Side-chain replacements in a minibinder against a DUF4377 protein

Target, a DUF4377 domain-containing protein from Bacteroidales: MKANKLMTLLLTLCCTVGFTSCINNDEPQDKVETMDVQVSAYTCFSGIFLSNDIIEGMSVKVGSSPNYDFMGLSSIDGFTYERGYEYKLKIQRTTLGNPPADGGSYTYKLIKILSKQKAEGTRTEVKLYVSSEIGEFKYADLTQDRPSRGMKFRENENDNWTVAPFNRISGFDYEQGFNYVLSVEKIVLPESSPFYYYQPIQYVLLKVVSKEKVAK

Starting binder, 65 residues: MENLSEEGRETLELVKERAKEYPDAEIEEKDGILTIRIKDNIPFLMRFEDGEVSQIIPNPIEVKE

Predicted complex (target, then binder):
Amino acid sequence: MKANKLMTLLLTLCCTVGFTSCINNDEPQDKVETMDVQVSAYTCFSGIFLSNDIIEGMSVKVGSSPNYDFMGLSSIDGFTYERGYEYKLKIQRTTLGNPPADGGSYTYKLIKILSKQKAEGTRTEVKLYVSSEIGEFKYADLTQDRPSRGMKFRENENDNWTVAPFNRISGFDYEQGFNYVLSVEKIVLPESSPFYYYQPIQYVLLKVVSKEKVAK
Amino acid sequence: MENLSEEGRETLELVKERAKEYPDAEIEEKDGILTIRIKDNIPFLMRFEDGEVSQIIPNPIEVKE
Repeated sequence: MKANKLMTLLLTLCCTVGFTSCINNDEPQDKVETMDVQVSAYTCFSGIFLSNDIIEGMSVKVGSSPNYDFMGLSSIDGFTYERGYEYKLKIQRTTLGNPPADGGSYTYKLIKILSKQKAEGTRTEVKLYVSSEIGEFKYADLTQDRPSRGMKFRENENDNWTVAPFNRISGFDYEQGFNYVLSVEKIVLPESSPFYYYQPIQYVLLKVVSKEKVAK
Repeated sequence: MENLSEEGRETLELVKERAKEYPDAEIEEKDGILTIRIKDNIPFLMRFEDGEVSQIIPNPIEVKE
């Protein structure tokens, strides 16, 4: 789900030996740029047109751009993204002279982490209860219907279950068939956060308190 | 939204029609971005560039059971 934009390069060749046109289809060399980026503490999701696939990624602001762009979670080589942290990075972007047919036109490499800080928000430690059984939710894709299977969790044993993506809790690897009790950091974003309207409540795993297999 | 292609306009109209399924939805159009915010959930975002849809961000709507 990386942006798949092929760079179109026009090569002009002069041929002095009986040929009226020599078009070199070899692609030019890679172009390398250094740039600063800001990486949001919170992820976003991207859909592929005409596909049911949804991927989670980083929201990235390049240079002085007023807008955030989508990048896959592993798209910056050498960078391990942790949800809940805002980053400023120095990166290298290589514009490929010969991009793969199914790949994107760019590669990215971490040069240096310029800053890493916890995102703003009201933080509390809470328990989450995660069901051994999955449920169903939807992605809000108004171009097509996107039902999805999801994880069931709740903050209190008397609450109704919340059904959400399996990656809803940062750092938690859900496995169906187990009941979990988790200790998590619950982060409530302020309305001033640019991500408040995407998801105002974030969960970050602190500890798996228990993982109990359900016999079935 | 101005200067949309025919396909871009059709997609925008489809999205606005489907947004009616969410009675609390708020629609904002700013700087080539359509944002539809559902009161208790993450919004749907659709970006236009040169009159065409260039990005879709289909955020999850978490369900209470």

The site lay mostly on target strands and loops, including an aromatic patch around Phe45, Phe137 and Tyr139 and a loop bearing Leu142. The binder's first helix and sheet met that loop, while its C-terminal stretch made backbone hydrogen bonds along the target. All structures and changes in binding were computed, not measured. Each round was compared with the parent, the best design so far.

Round 1 made F44K/M46S/P60M. Binder Phe44 had packed against target Asp141 and Leu142, Met46 had grazed target Thr143, and Pro60 had rested on target Phe45, Phe137, Tyr139 and Pro165. Predicted affinity fell sharply, and no reliable pose emerged. Burying lysine's charge beside a leucine may have been costly, though the replacements were not separated.

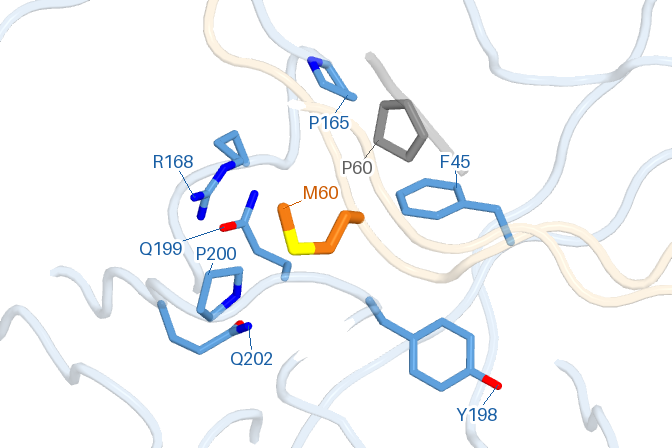
P60M, laid onto the parent's pose near target Phe45, Pro165 and Arg168, with the old side chain gray, the new one orange and target residues blue. Throughout, dashed lines are the polar contacts of just the one model drawn; a bond that most other predictions lack is treated as absent in the text.

Round 2 tried I42Y/F44Y/E65Y. Besides Phe44, this altered binder Ile42, which touched target Tyr198, and Glu65, which formed a salt bridge with target Lys152. The variant was a much poorer predicted binder with no dependable placement. The tyrosines may have added bulk or hydroxyls that the interface could not accommodate.

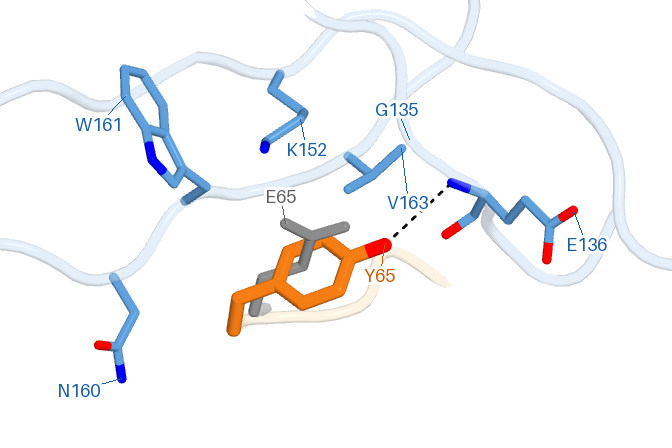
E65Y near target Lys152, Trp161 and Val163.

Round 3, F44W/P60W/E62K, changed Phe44, Pro60 and binder Glu62, which had a salt bridge to target Arg168 and a hydrogen bond to Gln199. Predicted affinity dropped steeply, leaving the pose uncertain. Lysine could have repelled that arginine, or either tryptophan could have been too large.

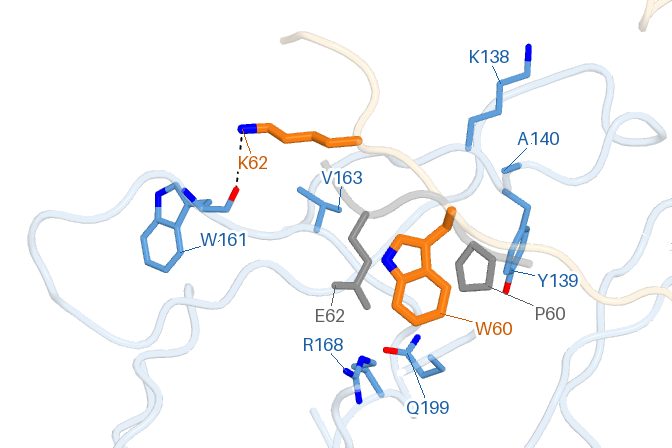
P60W and E62K near target Tyr139, Arg168 and Gln199.

Round 4 made F44D/L45V/E62D, revisiting Phe44 and Glu62 alongside binder Leu45, which only brushed target Tyr198. This was a far poorer predicted binder, without a trustworthy pose. Aspartate at 44 may have repelled target Asp141, and at 62 it kept the charge but had less reach.

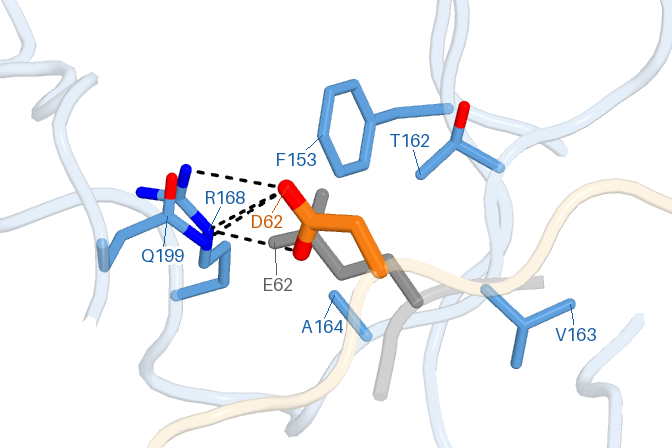
E62D near target Thr162, Arg168 and Gln199.

Round 5 combined R18A/P60F/E62W. Binder Arg18 had lain against target Leu142 and Gln144, Pro60 on the aromatic patch and Glu62 beside target Arg168. Predicted affinity fell, and the binder could not be placed reliably. Tryptophan could not supply the salt bridge, one of several possible costs.

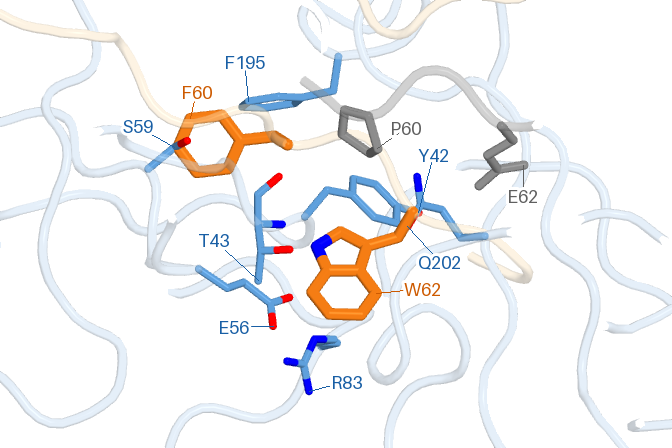
E62W and P60F, laid onto the parent's pose, with target Tyr42, Thr43 and Phe195 among the residues drawn.

Round 6 tested R37S, at a binder strand position with no steady target contact. Predicted affinity was essentially unchanged, and the parent was retained. Serine made no steady contact either, suggesting that this position contributed little.

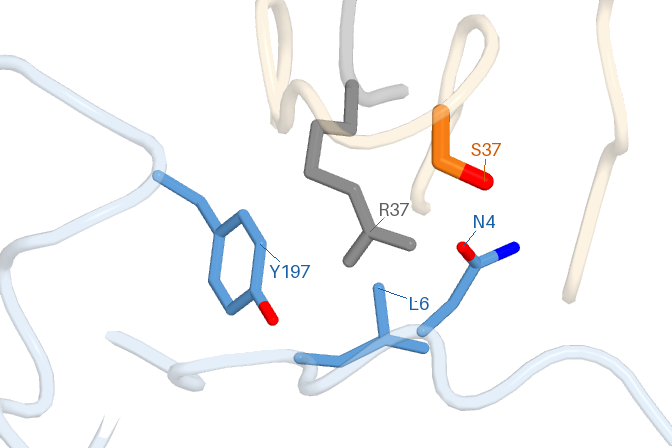
R37S with target Asn4, Leu6 and Tyr197.

Round 7 made P60F alone, replacing the binder proline on the aromatic patch. The result was a much poorer predicted binder with no convincing pose. Adding an aromatic ring beside the target's rings was apparently not enough in this parent.

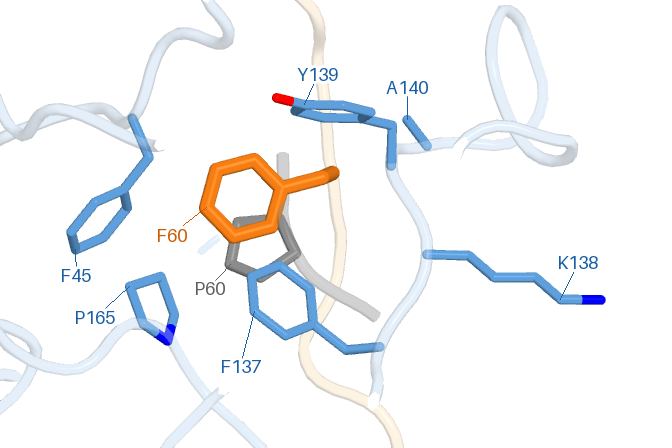
P60F near target Phe45, Phe137 and Tyr139.

Round 8, P60T, put a small polar residue in place of the same proline. Predicted affinity fell a long way, and the pose was unresolved. Threonine may have covered the largely nonpolar patch poorly.

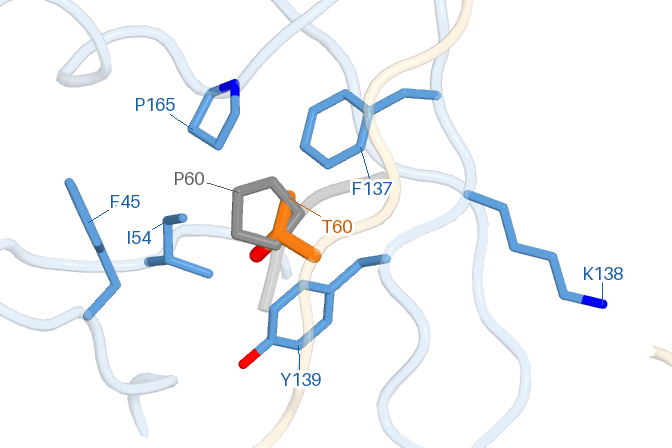
P60T near target Phe45, Tyr139 and Pro165.

Round 9 offered that patch an aliphatic side chain through P60L. It was a far poorer predicted binder, again lacking a reliable placement. Hydrophobicity alone did not suffice; proline's shape or backbone restraint may have mattered in this parent.

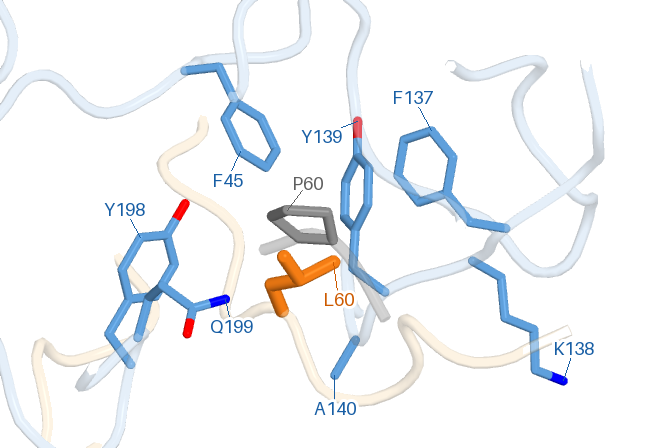
P60L near target Phe45, Phe137 and Tyr139.

Round 10 tested E62P, replacing the binder glutamate that paired with target Arg168 and packed against Thr162 and Ala164. Predicted affinity dropped sharply, with no credible pose. Proline removed the charge and may also have distorted the backbone between two hydrogen-bonded neighbours.

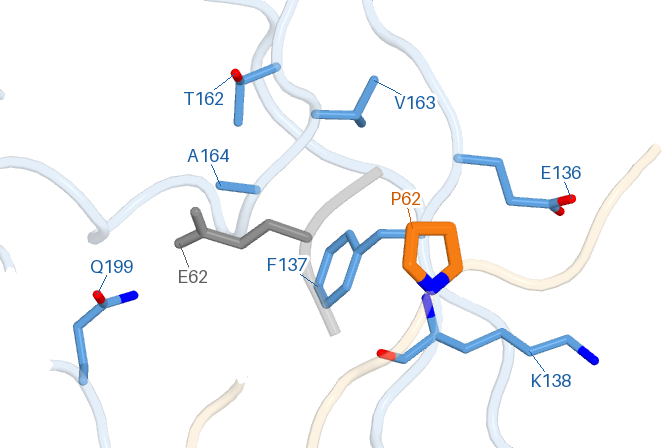
E62P, laid onto the parent's pose near target Thr162, Ala164 and Gln199.

Round 11 made I42G/V63I/E65Q. Binder Ile42 had touched target Tyr198, Val63 had packed on target Phe137 with a backbone bond to Val163, and Glu65 had paired with target Lys152. The variant was a much poorer predicted binder whose pose remained uncertain. Glycine may have loosened its strand, or isoleucine crowded target Phe137.

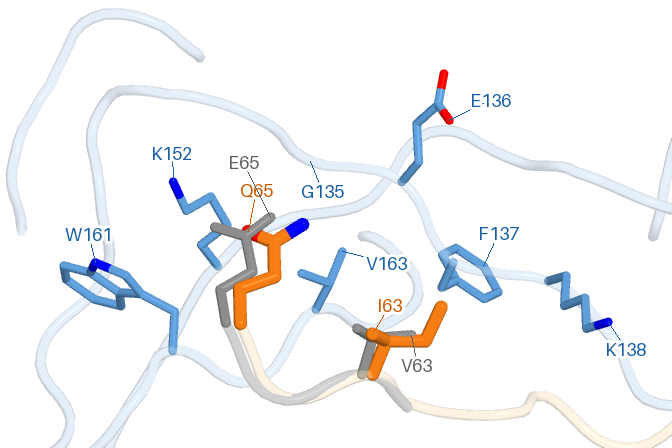
E65Q and V63I near target Phe137, Lys152 and Val163.

Round 12, I42Y/R47Q/P60M, changed Ile42 and Pro60 together with binder Arg47, which lightly touched target Asn67 and Asp69. Predicted affinity fell steeply and no reliable pose was found. Disturbed packing on the aromatic patch was a plausible but unisolated cause.

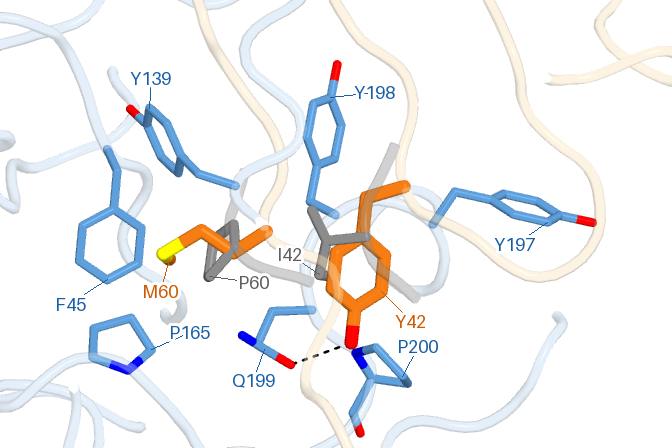
P60M and I42Y near target Phe45, Tyr139 and Tyr198.

Round 13 tested P58F. Binder Pro58 had sat against target Ser46, Gly47, Ile54 and Asp141. The variant was a better predicted binder and became the parent. Phe58 kept those contacts, reached target Phe45, Tyr139, Ala140 and Arg146, and formed a backbone hydrogen bond with Phe45. Nearby, binder Ile57 gained target Cys44, while binder Ile56 lost its backbone bond to target Gly47 and its contact with Thr143. The ring probably filled space that proline had left empty, and phenylalanine also supplied a backbone NH, which proline lacks.

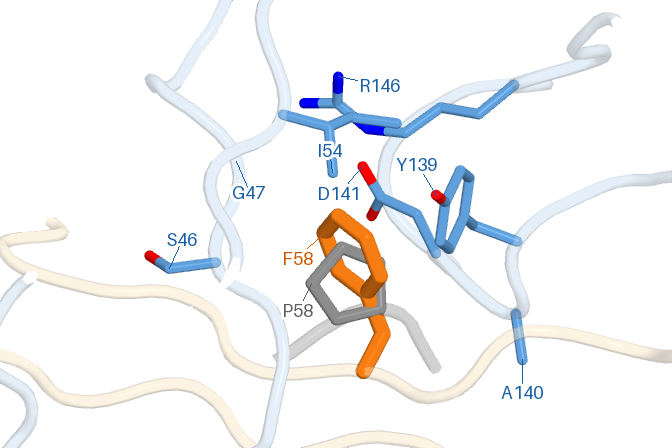
P58F near target Ser46, Ile54, Tyr139 and Asp141.

Round 14, F58W, enlarged that ring lying between target Ile54 and Tyr139. Predicted affinity fell sharply, and the binder had no dependable pose. The space that accepted phenylalanine was probably too tight or differently shaped for an indole. Phe58 stayed.

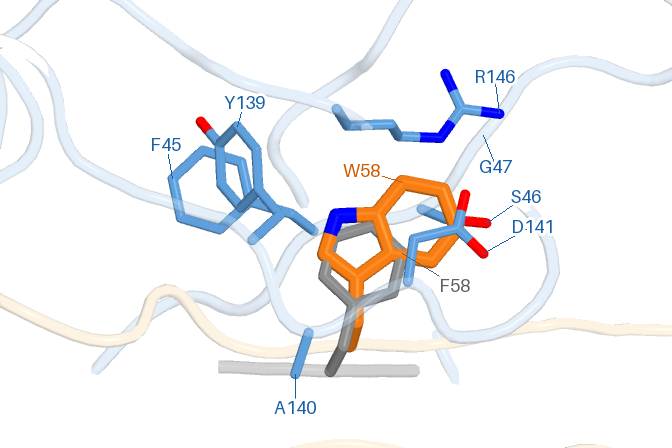
F58W near target Phe45, Tyr139 and Arg146.

Round 15 made R18A alone. In this parent, binder Arg18 hydrogen-bonded to the backbone of target Leu142 and packed against Leu142 and Gln144. The variant was a poorer predicted binder. The pose shifted and Ala18 touched only Leu142, suggesting that arginine's length and hydrogen bond had helped seat the helix.

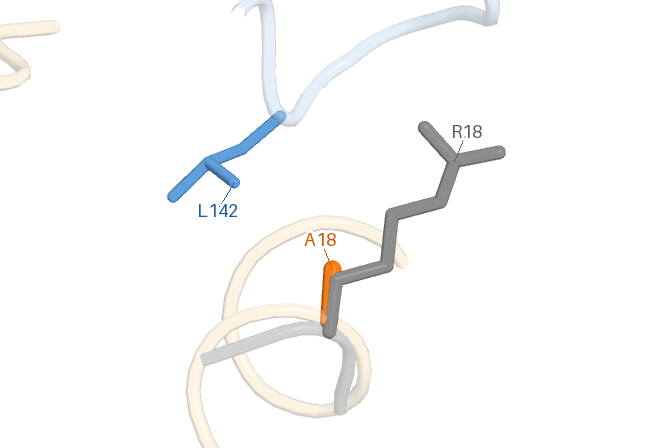
R18A beside target Leu142, with the parent laid onto the new pose.

Round 16 combined T11Y/I38L/E65Q. Binder Thr11 had touched target Phe49, Ile38 had no steady target contact, and Glu65 held its salt bridge to target Lys152. Predicted affinity rose, and all three replacements were carried forward. Tyr11 reached target Thr143 as well as Phe49, while Leu38 stayed off the interface. Gln65 lost the salt bridge but kept the backbone bond to target Trp161 and the packing on Val163. Wider coverage by tyrosine may have helped, though no replacement was isolated; the salt bridge appeared dispensable here.

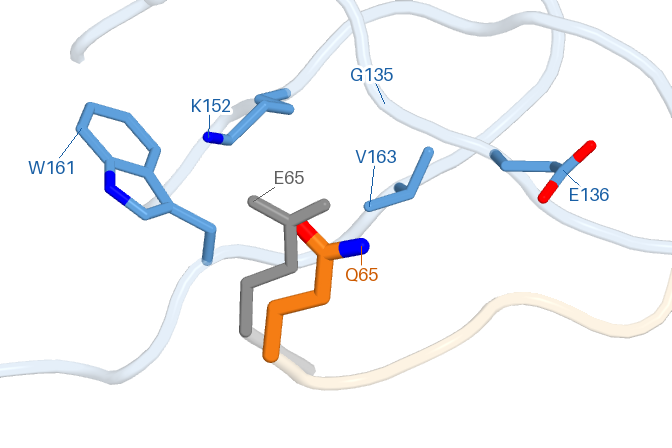
E65Q near target Lys152, Trp161 and Val163.

Round 17 made I36V/Q55K/P60Y. Binder Ile36 had packed on target Leu142, Gln55 had skimmed target Ser46 and Phe70, and Pro60 still lay on the aromatic patch. This was a better predicted binder and became the parent. Val36 kept its contact, and Lys55 formed a salt bridge with target Asp69. Tyr60 covered the same patch and hydrogen-bonded to target Arg168 and Gln199. Binder Phe44 also gained target Thr143, and binder Ile57 gained Asp69. Tyrosine's hydroxyl might explain the contrast with P60F, but the parent differed and two other replacements accompanied it, so the credit remained shared.

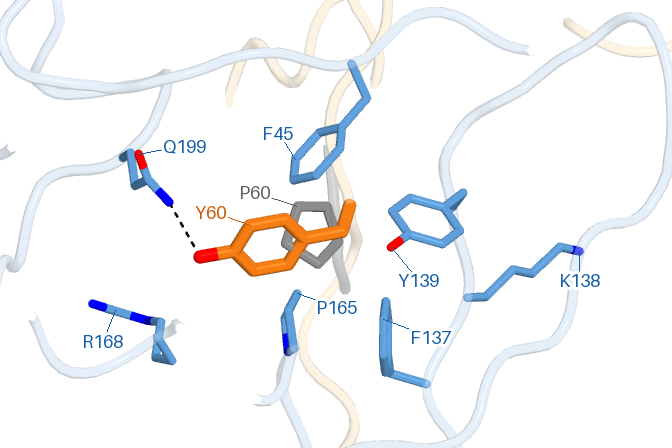
P60Y near target Phe45, Tyr139, Arg168 and Gln199.

The best design carried T11Y/I36V/I38L/Q55K/P58F/P60Y/E65Q. It was a far better predicted binder than the start, with a confidently modelled interface.

Final binder: MENLSEEGREYLELVKERAKEYPDAEIEEKDGILTVRLKDNIPFLMRFEDGEVSKIIFNYIEVKQ

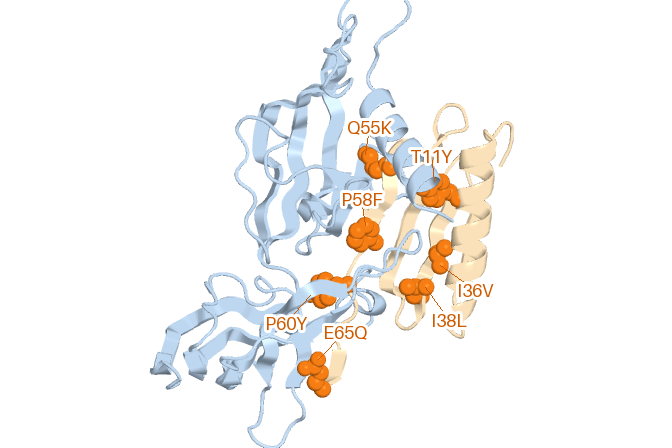
The final complex, with the target pale blue, the binder pale orange and side chains differing from the start as orange spheres.

Overall, the predictions favored a binder whose 58–65 stretch made backbone hydrogen bonds to target Phe45, Ala140, Lys138, Val163 and Trp161. Binder position 58 suited phenylalanine, the clearest isolated gain, but not tryptophan. Position 60 needed to fit the aromatic patch: proline served, as did tyrosine with polar partners in the later background, whereas phenylalanine, leucine and threonine were disfavored in the starting one. Glutamate was preferred at 62, facing target Arg168, while 65 could be neutral.

Around target Leu142, the predictions favored arginine over alanine at binder position 18, with nonpolar packing from Val15, Val36 and Phe44. Binder Tyr11 by target Thr143 and Lys55 by target Asp69 belonged to favorable combinations. Proline at 62 was one to avoid, and every variant altering binder Ile42 or Phe44 was a much poorer predicted binder, although neither was changed alone.